# Reshaping a nanobody against ribonuclease VapC

The starting design is a nanobody modelled against ribonuclease VapC from Planctomycetota.

Target sequence: MAIVIDASATLSWLFGEDDPGEWIENHLQAGRLIAPSLWQLEVAHAVLKKERQRHLTRQQADSFLGLLDALPIEIVPPPLRTLQQIAVVARPHQLSAYDATYLDLVIRRQAELLTLDQNLRDAARRLGIPLIEKST

Starting nanobody: QVQLVESGGGLVQPGGRLRLSCAASGFTFSVLVMQWYRQSPGTERELVAAIIGDLSATDYGDSVKGRFTISRDNAKTTVYLEMNSLKPEDTATYYCSAYQRGRFYWGRGTQVTVSS

Numbering is sequential along each chain, not by an antibody scheme. The nanobody lies across a largely helical surface: CDR1 meets target D19, W13 and F64, CDR2 reaches from E25 to L67 and L71, and CDR3 covers F15, L56, Q60 and F64.

All structures and binding outcomes here are computed, not measured. Each mutant is built on and compared with the incumbent, the best design so far. Replacements are always in the binder, and the residues they contact belong to the target.

## Mutant 1

A50->V/F104->H changes a CDR2 alanine resting on target L67 and a CDR3 phenylalanine lying against L56, Q60 and F64. Predicted binding is much weaker. No reliable pose emerges, so any explanation is tentative: histidine may be too polar for this patch, or valine too bulky.

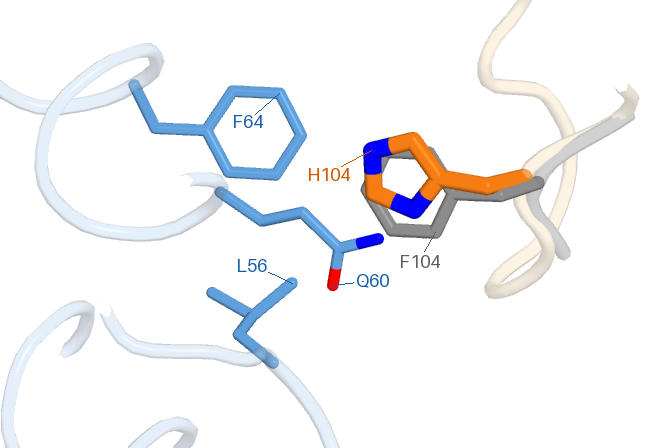
F104->H overlaid on the earlier pose near target L56, Q60 and F64, with the old side chain gray, the new orange and the target blue. Here and below, any dashes link polar atoms that lie close in one sampled model; the text counts only contacts that most of the models share.

## Mutant 2

L32->P/V33->I/Y99->F alters CDR1 residues touching target W13 and F64, respectively, and a CDR3 tyrosine against F15 and F64. Predicted binding is stronger, and this becomes the incumbent. All three new side chains keep those partners and reach L14, while I33 adds L67. Fuller coverage of this hydrophobic surface probably helps, though no single replacement can be credited.

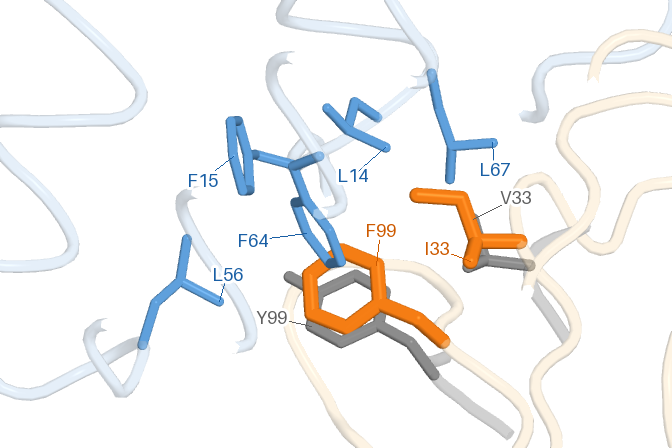
Y99->F and V33->I with target L14, F15, F64 and L67.

## Mutant 3

In P32->S/A57->S/D59->G, the outgoing proline contacts target W13 and L14, the alanine A70, and the aspartate L67. The mutant has weaker predicted binding. The pose shifts: S32 has no lasting partner, S57 meets P72, and G59 only grazes A70. Small or polar residues may hold this nonpolar surface less well.

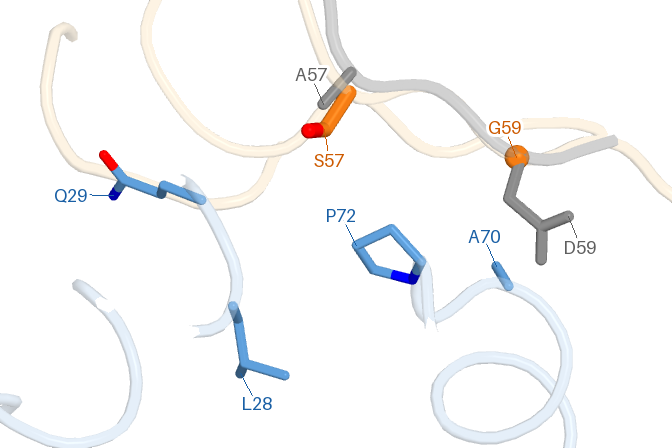
A57->S and D59->G near target A70 and P72, with the old binder overlaid on the new pose.

## Mutant 4

V31->I/D54->S replaces a valine that brushes target E25 and a CDR2 aspartate that hydrogen-bonds to Q29 but sits close to E25. Predicted binding strengthens, and both replacements are kept. I31 makes no consistent contact, while S54 forms a backbone hydrogen bond with E25. Relief of repulsion between neighbouring carboxylates is the likeliest reason.

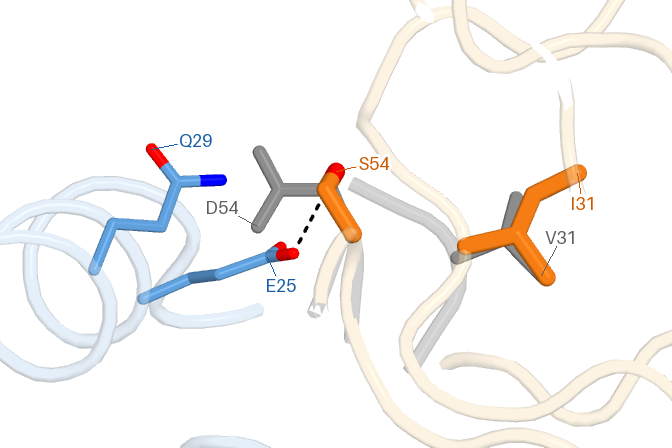
D54->S and V31->I with target E25 and Q29.

## Mutant 5

F29->G/A57->I exchanges a CDR1 ring lying on target P20 and a CDR2 methyl group touching A70. The result is stronger predicted binding and a new incumbent. G29 merely skims P20 and E22, but I57 spans L67, A70 and L71. The longer aliphatic side chain plausibly fills space that alanine leaves open.

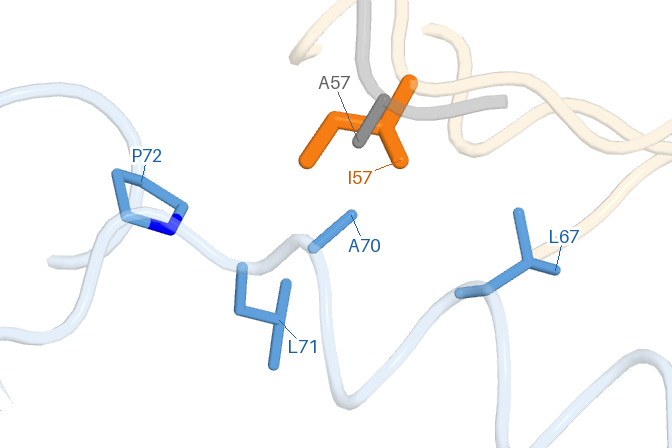
A57->I beside target L67, A70, L71 and P72.

## Mutant 6

G29->I/F104->R changes the glycine near target P20 and E22 and the ring against L56, Q60 and F64. Predicted binding weakens sharply. I29 finds G16 and D18, while R104 hydrogen-bonds to Q60 but loses L56 and F64. A polar bond seems a poor substitute for that hydrophobic packing.

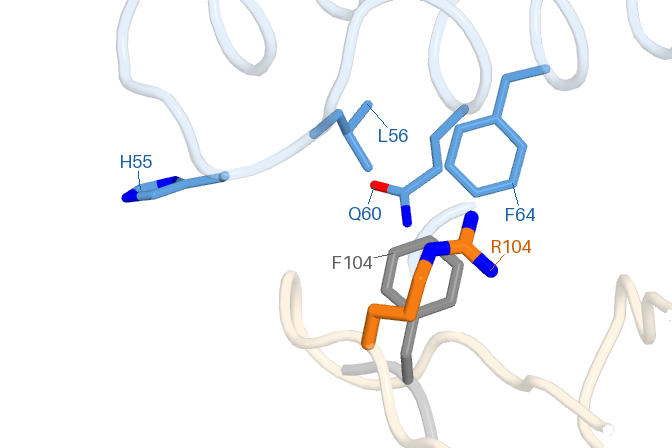
F104->R among target H55, L56, Q60 and F64.

## Mutant 7

I33->F/F104->P involves the isoleucine touching target L14, F64 and L67, and again the ring at 104. Binding is predicted to be far weaker. F33 trades L14 for S63, and P104 touches only H55. Proline probably cannot cover the surface the ring vacates, and F33 may add to the cost.

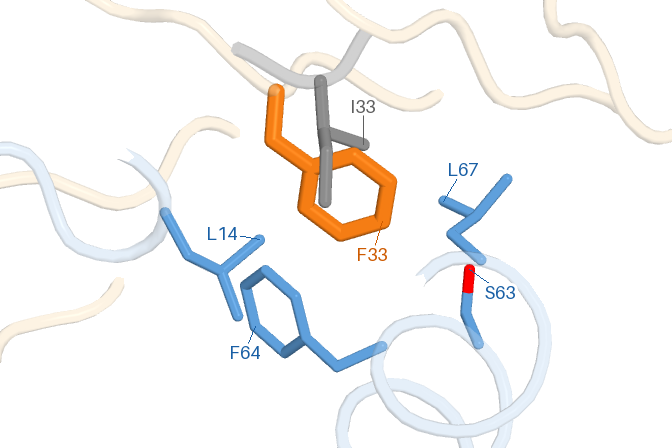
I33->F with target L14, S63, F64 and L67.

## Mutant 8

G53->P/R101->L replaces a CDR2 glycine with no regular partner and a CDR3 arginine resting on target E17. Predicted binding comes out stronger, so both carry forward. L101 lies along E17, D19 and P20, while P53 still has no stable contact. Broader packing could help, as could proline stiffening CDR2; the pair does not separate these effects.

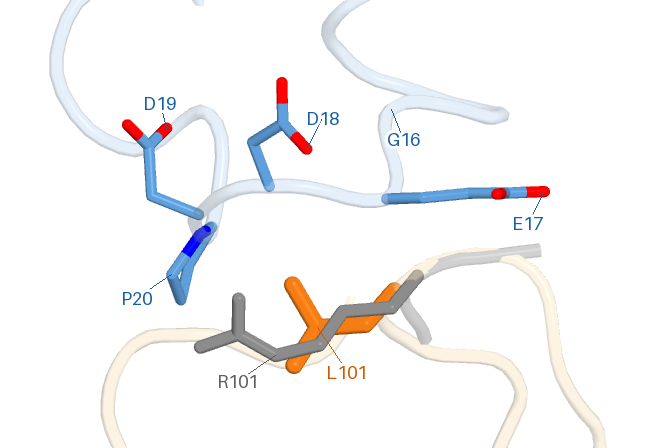
R101->L along the target loop from G16 to P20.

## Mutant 9

S30->R/I57->P alters a CDR1 serine hydrogen-bonded to target E22 and E25, and the isoleucine across L67, A70 and L71. Much weaker predicted binding follows. R30 forms salt bridges with both glutamates, but P57 retains only A70. Exposed salt bridges often contribute little, and these apparently cannot offset the lost packing or proline's backbone constraint.

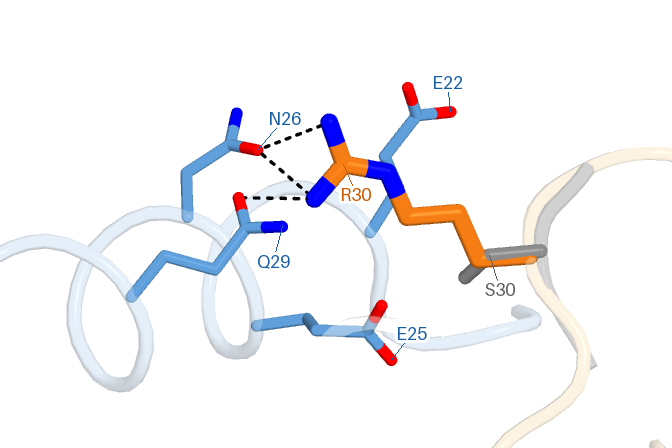
S30->R near target E22, E25, N26 and Q29.

## Mutant 10

I52->L/F99->L changes a CDR2 residue on target W13 and L67 and the CDR3 ring on L14, F15 and F64. Predicted binding is far weaker. Both leucines keep the same partners, although binder I33 loses L14. The contacts do little to explain so large a drop; branching or aromatic shape may matter.

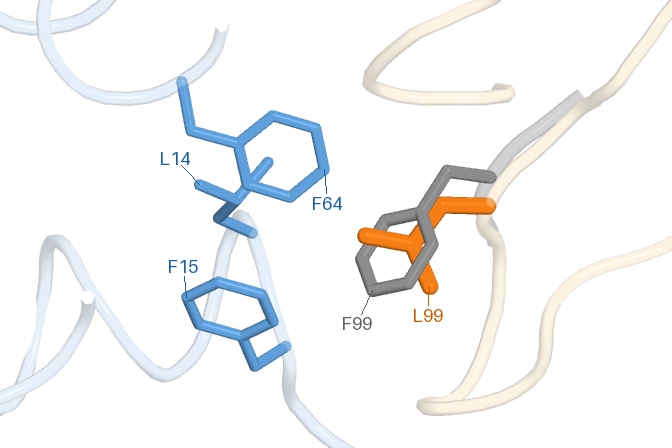
F99->L against target L14, F15 and F64.

## Mutant 11

D59->E/L101->H/F104->V replaces the aspartate on target L67, the leucine along E17, D19 and P20, and the ring on L56, Q60 and F64. This combination weakens predicted binding. E59 hydrogen-bonds to S63, but H101 and V104 make only glancing contacts. Looser CDR3 packing is a plausible cause.

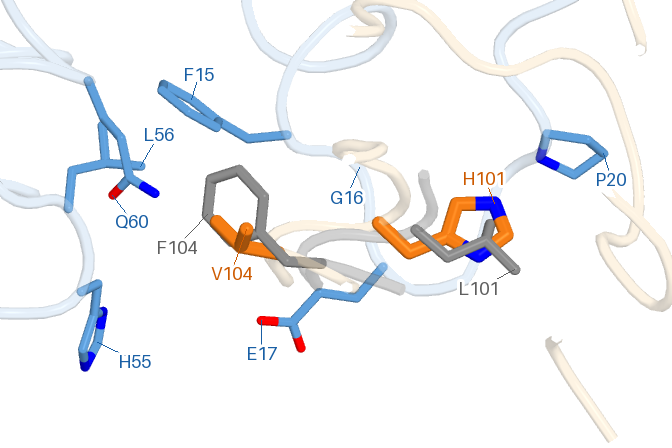
L101->H and F104->V near target E17, P20, L56 and Q60.

## Mutant 12

S30->L/L55->Y changes the serine bonded to target E22 and E25 and a CDR2 leucine on L28, Q29 and P72. Predicted binding is weaker. L30 gives up the hydrogen bonds but reaches W13; Y55 adds L71 and bonds to the backbone of L28 and Q29. The extra contacts leave the decline unexplained, though larger residues may fit awkwardly.

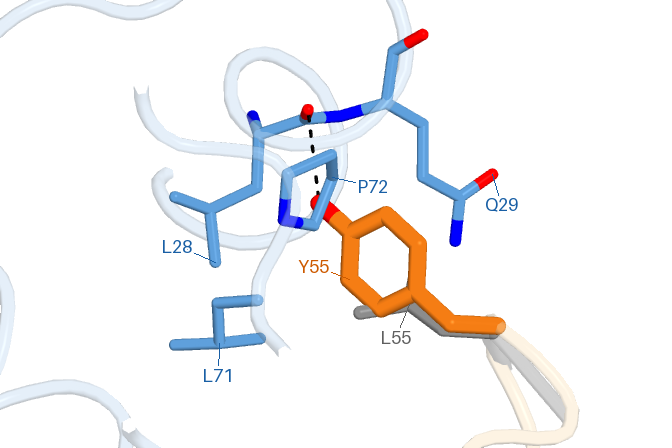
L55->Y with target L28, Q29, L71 and P72.

## Mutant 13

P32->A/S54->R/T58->K alters the proline on target W13, the serine bonded to E25 and Q29, and a threonine grazing L67. Predicted binding is essentially unchanged, and the incumbent stays. R54 makes a salt bridge with E25 and hydrogen bonds to N26 and Q29, while A32 and K58 touch only lightly. Polar gains may balance lost packing on W13.

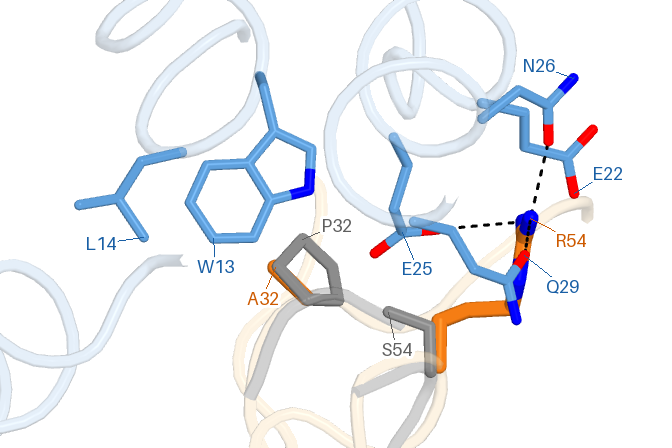
S54->R and P32->A near target W13, E25, N26 and Q29.

## Mutant 14

I33->V/I52->V/L101->R replaces isoleucines on target L14, F64 and L67 and on W13 and L67, respectively, plus the leucine along E17, D19 and P20. Predicted binding holds about level, leaving the incumbent in place. V33 loses L14, V52 keeps its partners, and R101 bonds to the D18 backbone. Valine seems tolerated, and leucine at 101 may not be what improves mutant 8.

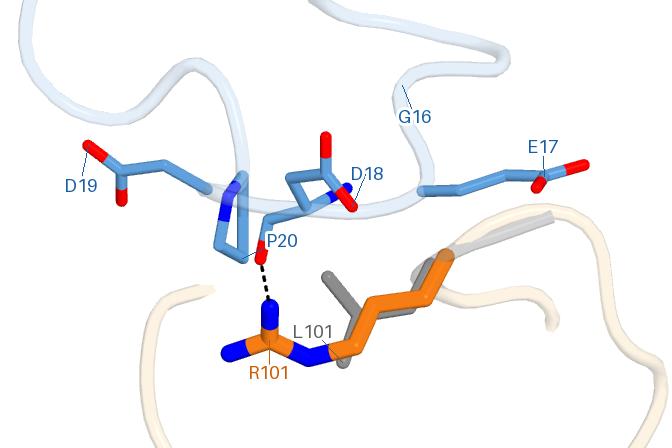
L101->R beside target E17, D18, D19 and P20.

## Mutant 15

S30->P/L101->K revisits the serine bonded to target E22 and E25 and the leucine along E17, D19 and P20. There is little change in predicted binding, and neither replacement is kept. P30 rests on both glutamates without hydrogen bonds, and K101 touches only E17. Neither the serine's bonds nor the leucine's wider reach appears essential.

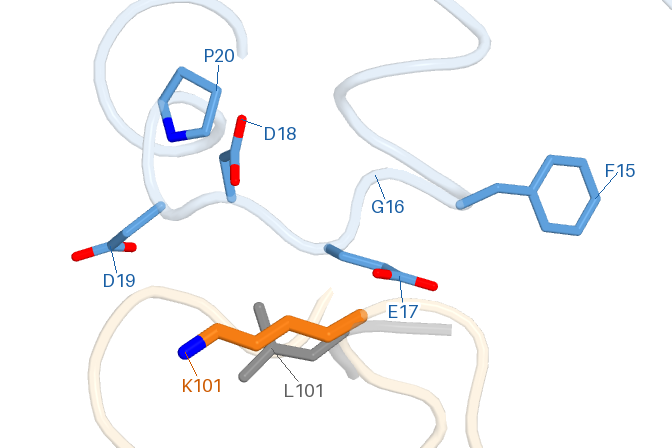
L101->K beside the target loop from F15 to P20.

## Mutant 16

L55->Y/I57->W changes the leucine on target L28, Q29 and P72 and the isoleucine on L67, A70 and L71. Predicted binding becomes much weaker. The model gives no trustworthy pose, but two large rings may overcrowd this part of CDR2.

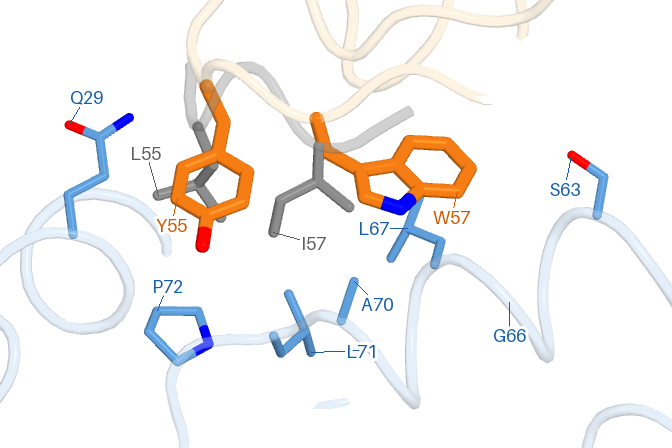
L55->Y and I57->W near target Q29, L67, A70, L71 and P72.

## Mutant 17

I33->F/D59->E replaces the isoleucine on target L14, F64 and L67 and the aspartate on L67. The pair gives weaker predicted binding. F33 keeps the same partners, E59 moves to G66, and binder I57 loses L67. Added bulk may disturb the packing around L67, though either replacement could be responsible.

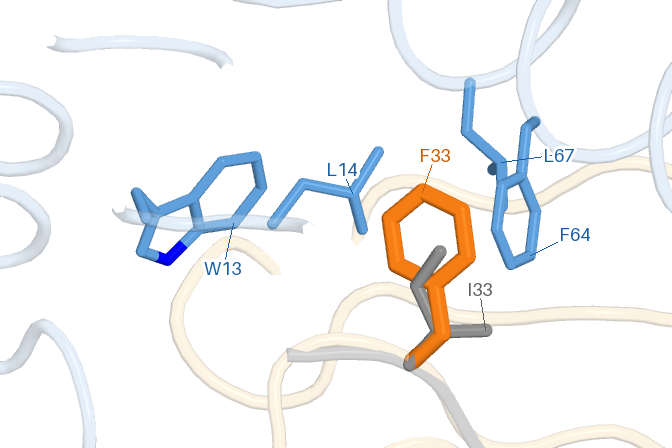
I33->F among target W13, L14, F64 and L67.

## The resulting design

Mutant 8 is the best overall, with a confidently modelled interface and far stronger predicted binding than the start. It carries F29->G/V31->I/L32->P/V33->I/G53->P/D54->S/A57->I/Y99->F/R101->L.

Final sequence: QVQLVESGGGLVQPGGRLRLSCAASGFTGSIPIMQWYRQSPGTERELVAAIIPSLSITDYGDSVKGRFTISRDNAKTTVYLEMNSLKPEDTATYYCSAFQLGRFYWGRGTQVTVSS

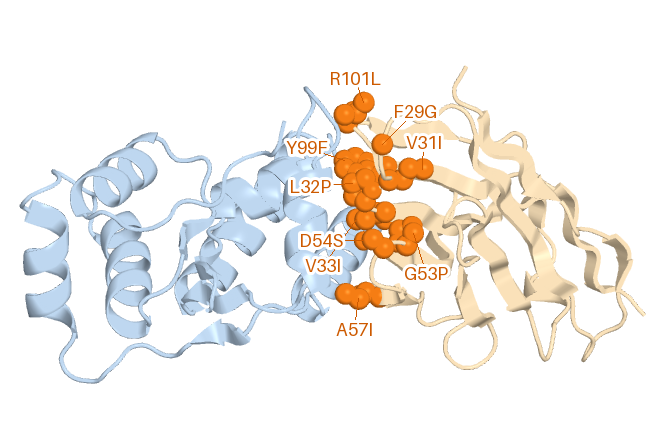
The final complex, with the target pale blue, the binder pale orange and side chains that differ from the start as orange spheres.

## What VapC wants from a binder

The predictions favor close hydrophobic packing over target W13, L14, F15, L56, F64, L67 and L71. That means phenylalanine at binder positions 99 and 104, isoleucine or valine at 33 and 52, and medium aliphatic residues at 55 and 57.

Near target E22, E25 and Q29, they favor serine at binder positions 30 and 54, with proline tolerated at 30 and arginine at 54. Position 101, facing the acidic loop, accepts leucine, arginine or lysine.

They disfavor an acid at 54, large rings at 33, 55 or 57, proline at 57, and replacing binder D59 or F104. Because replacements always come in groups, these preferences are inferences, but mutants that gain polar bonds while giving up hydrophobic packing repeatedly fail to improve predicted binding.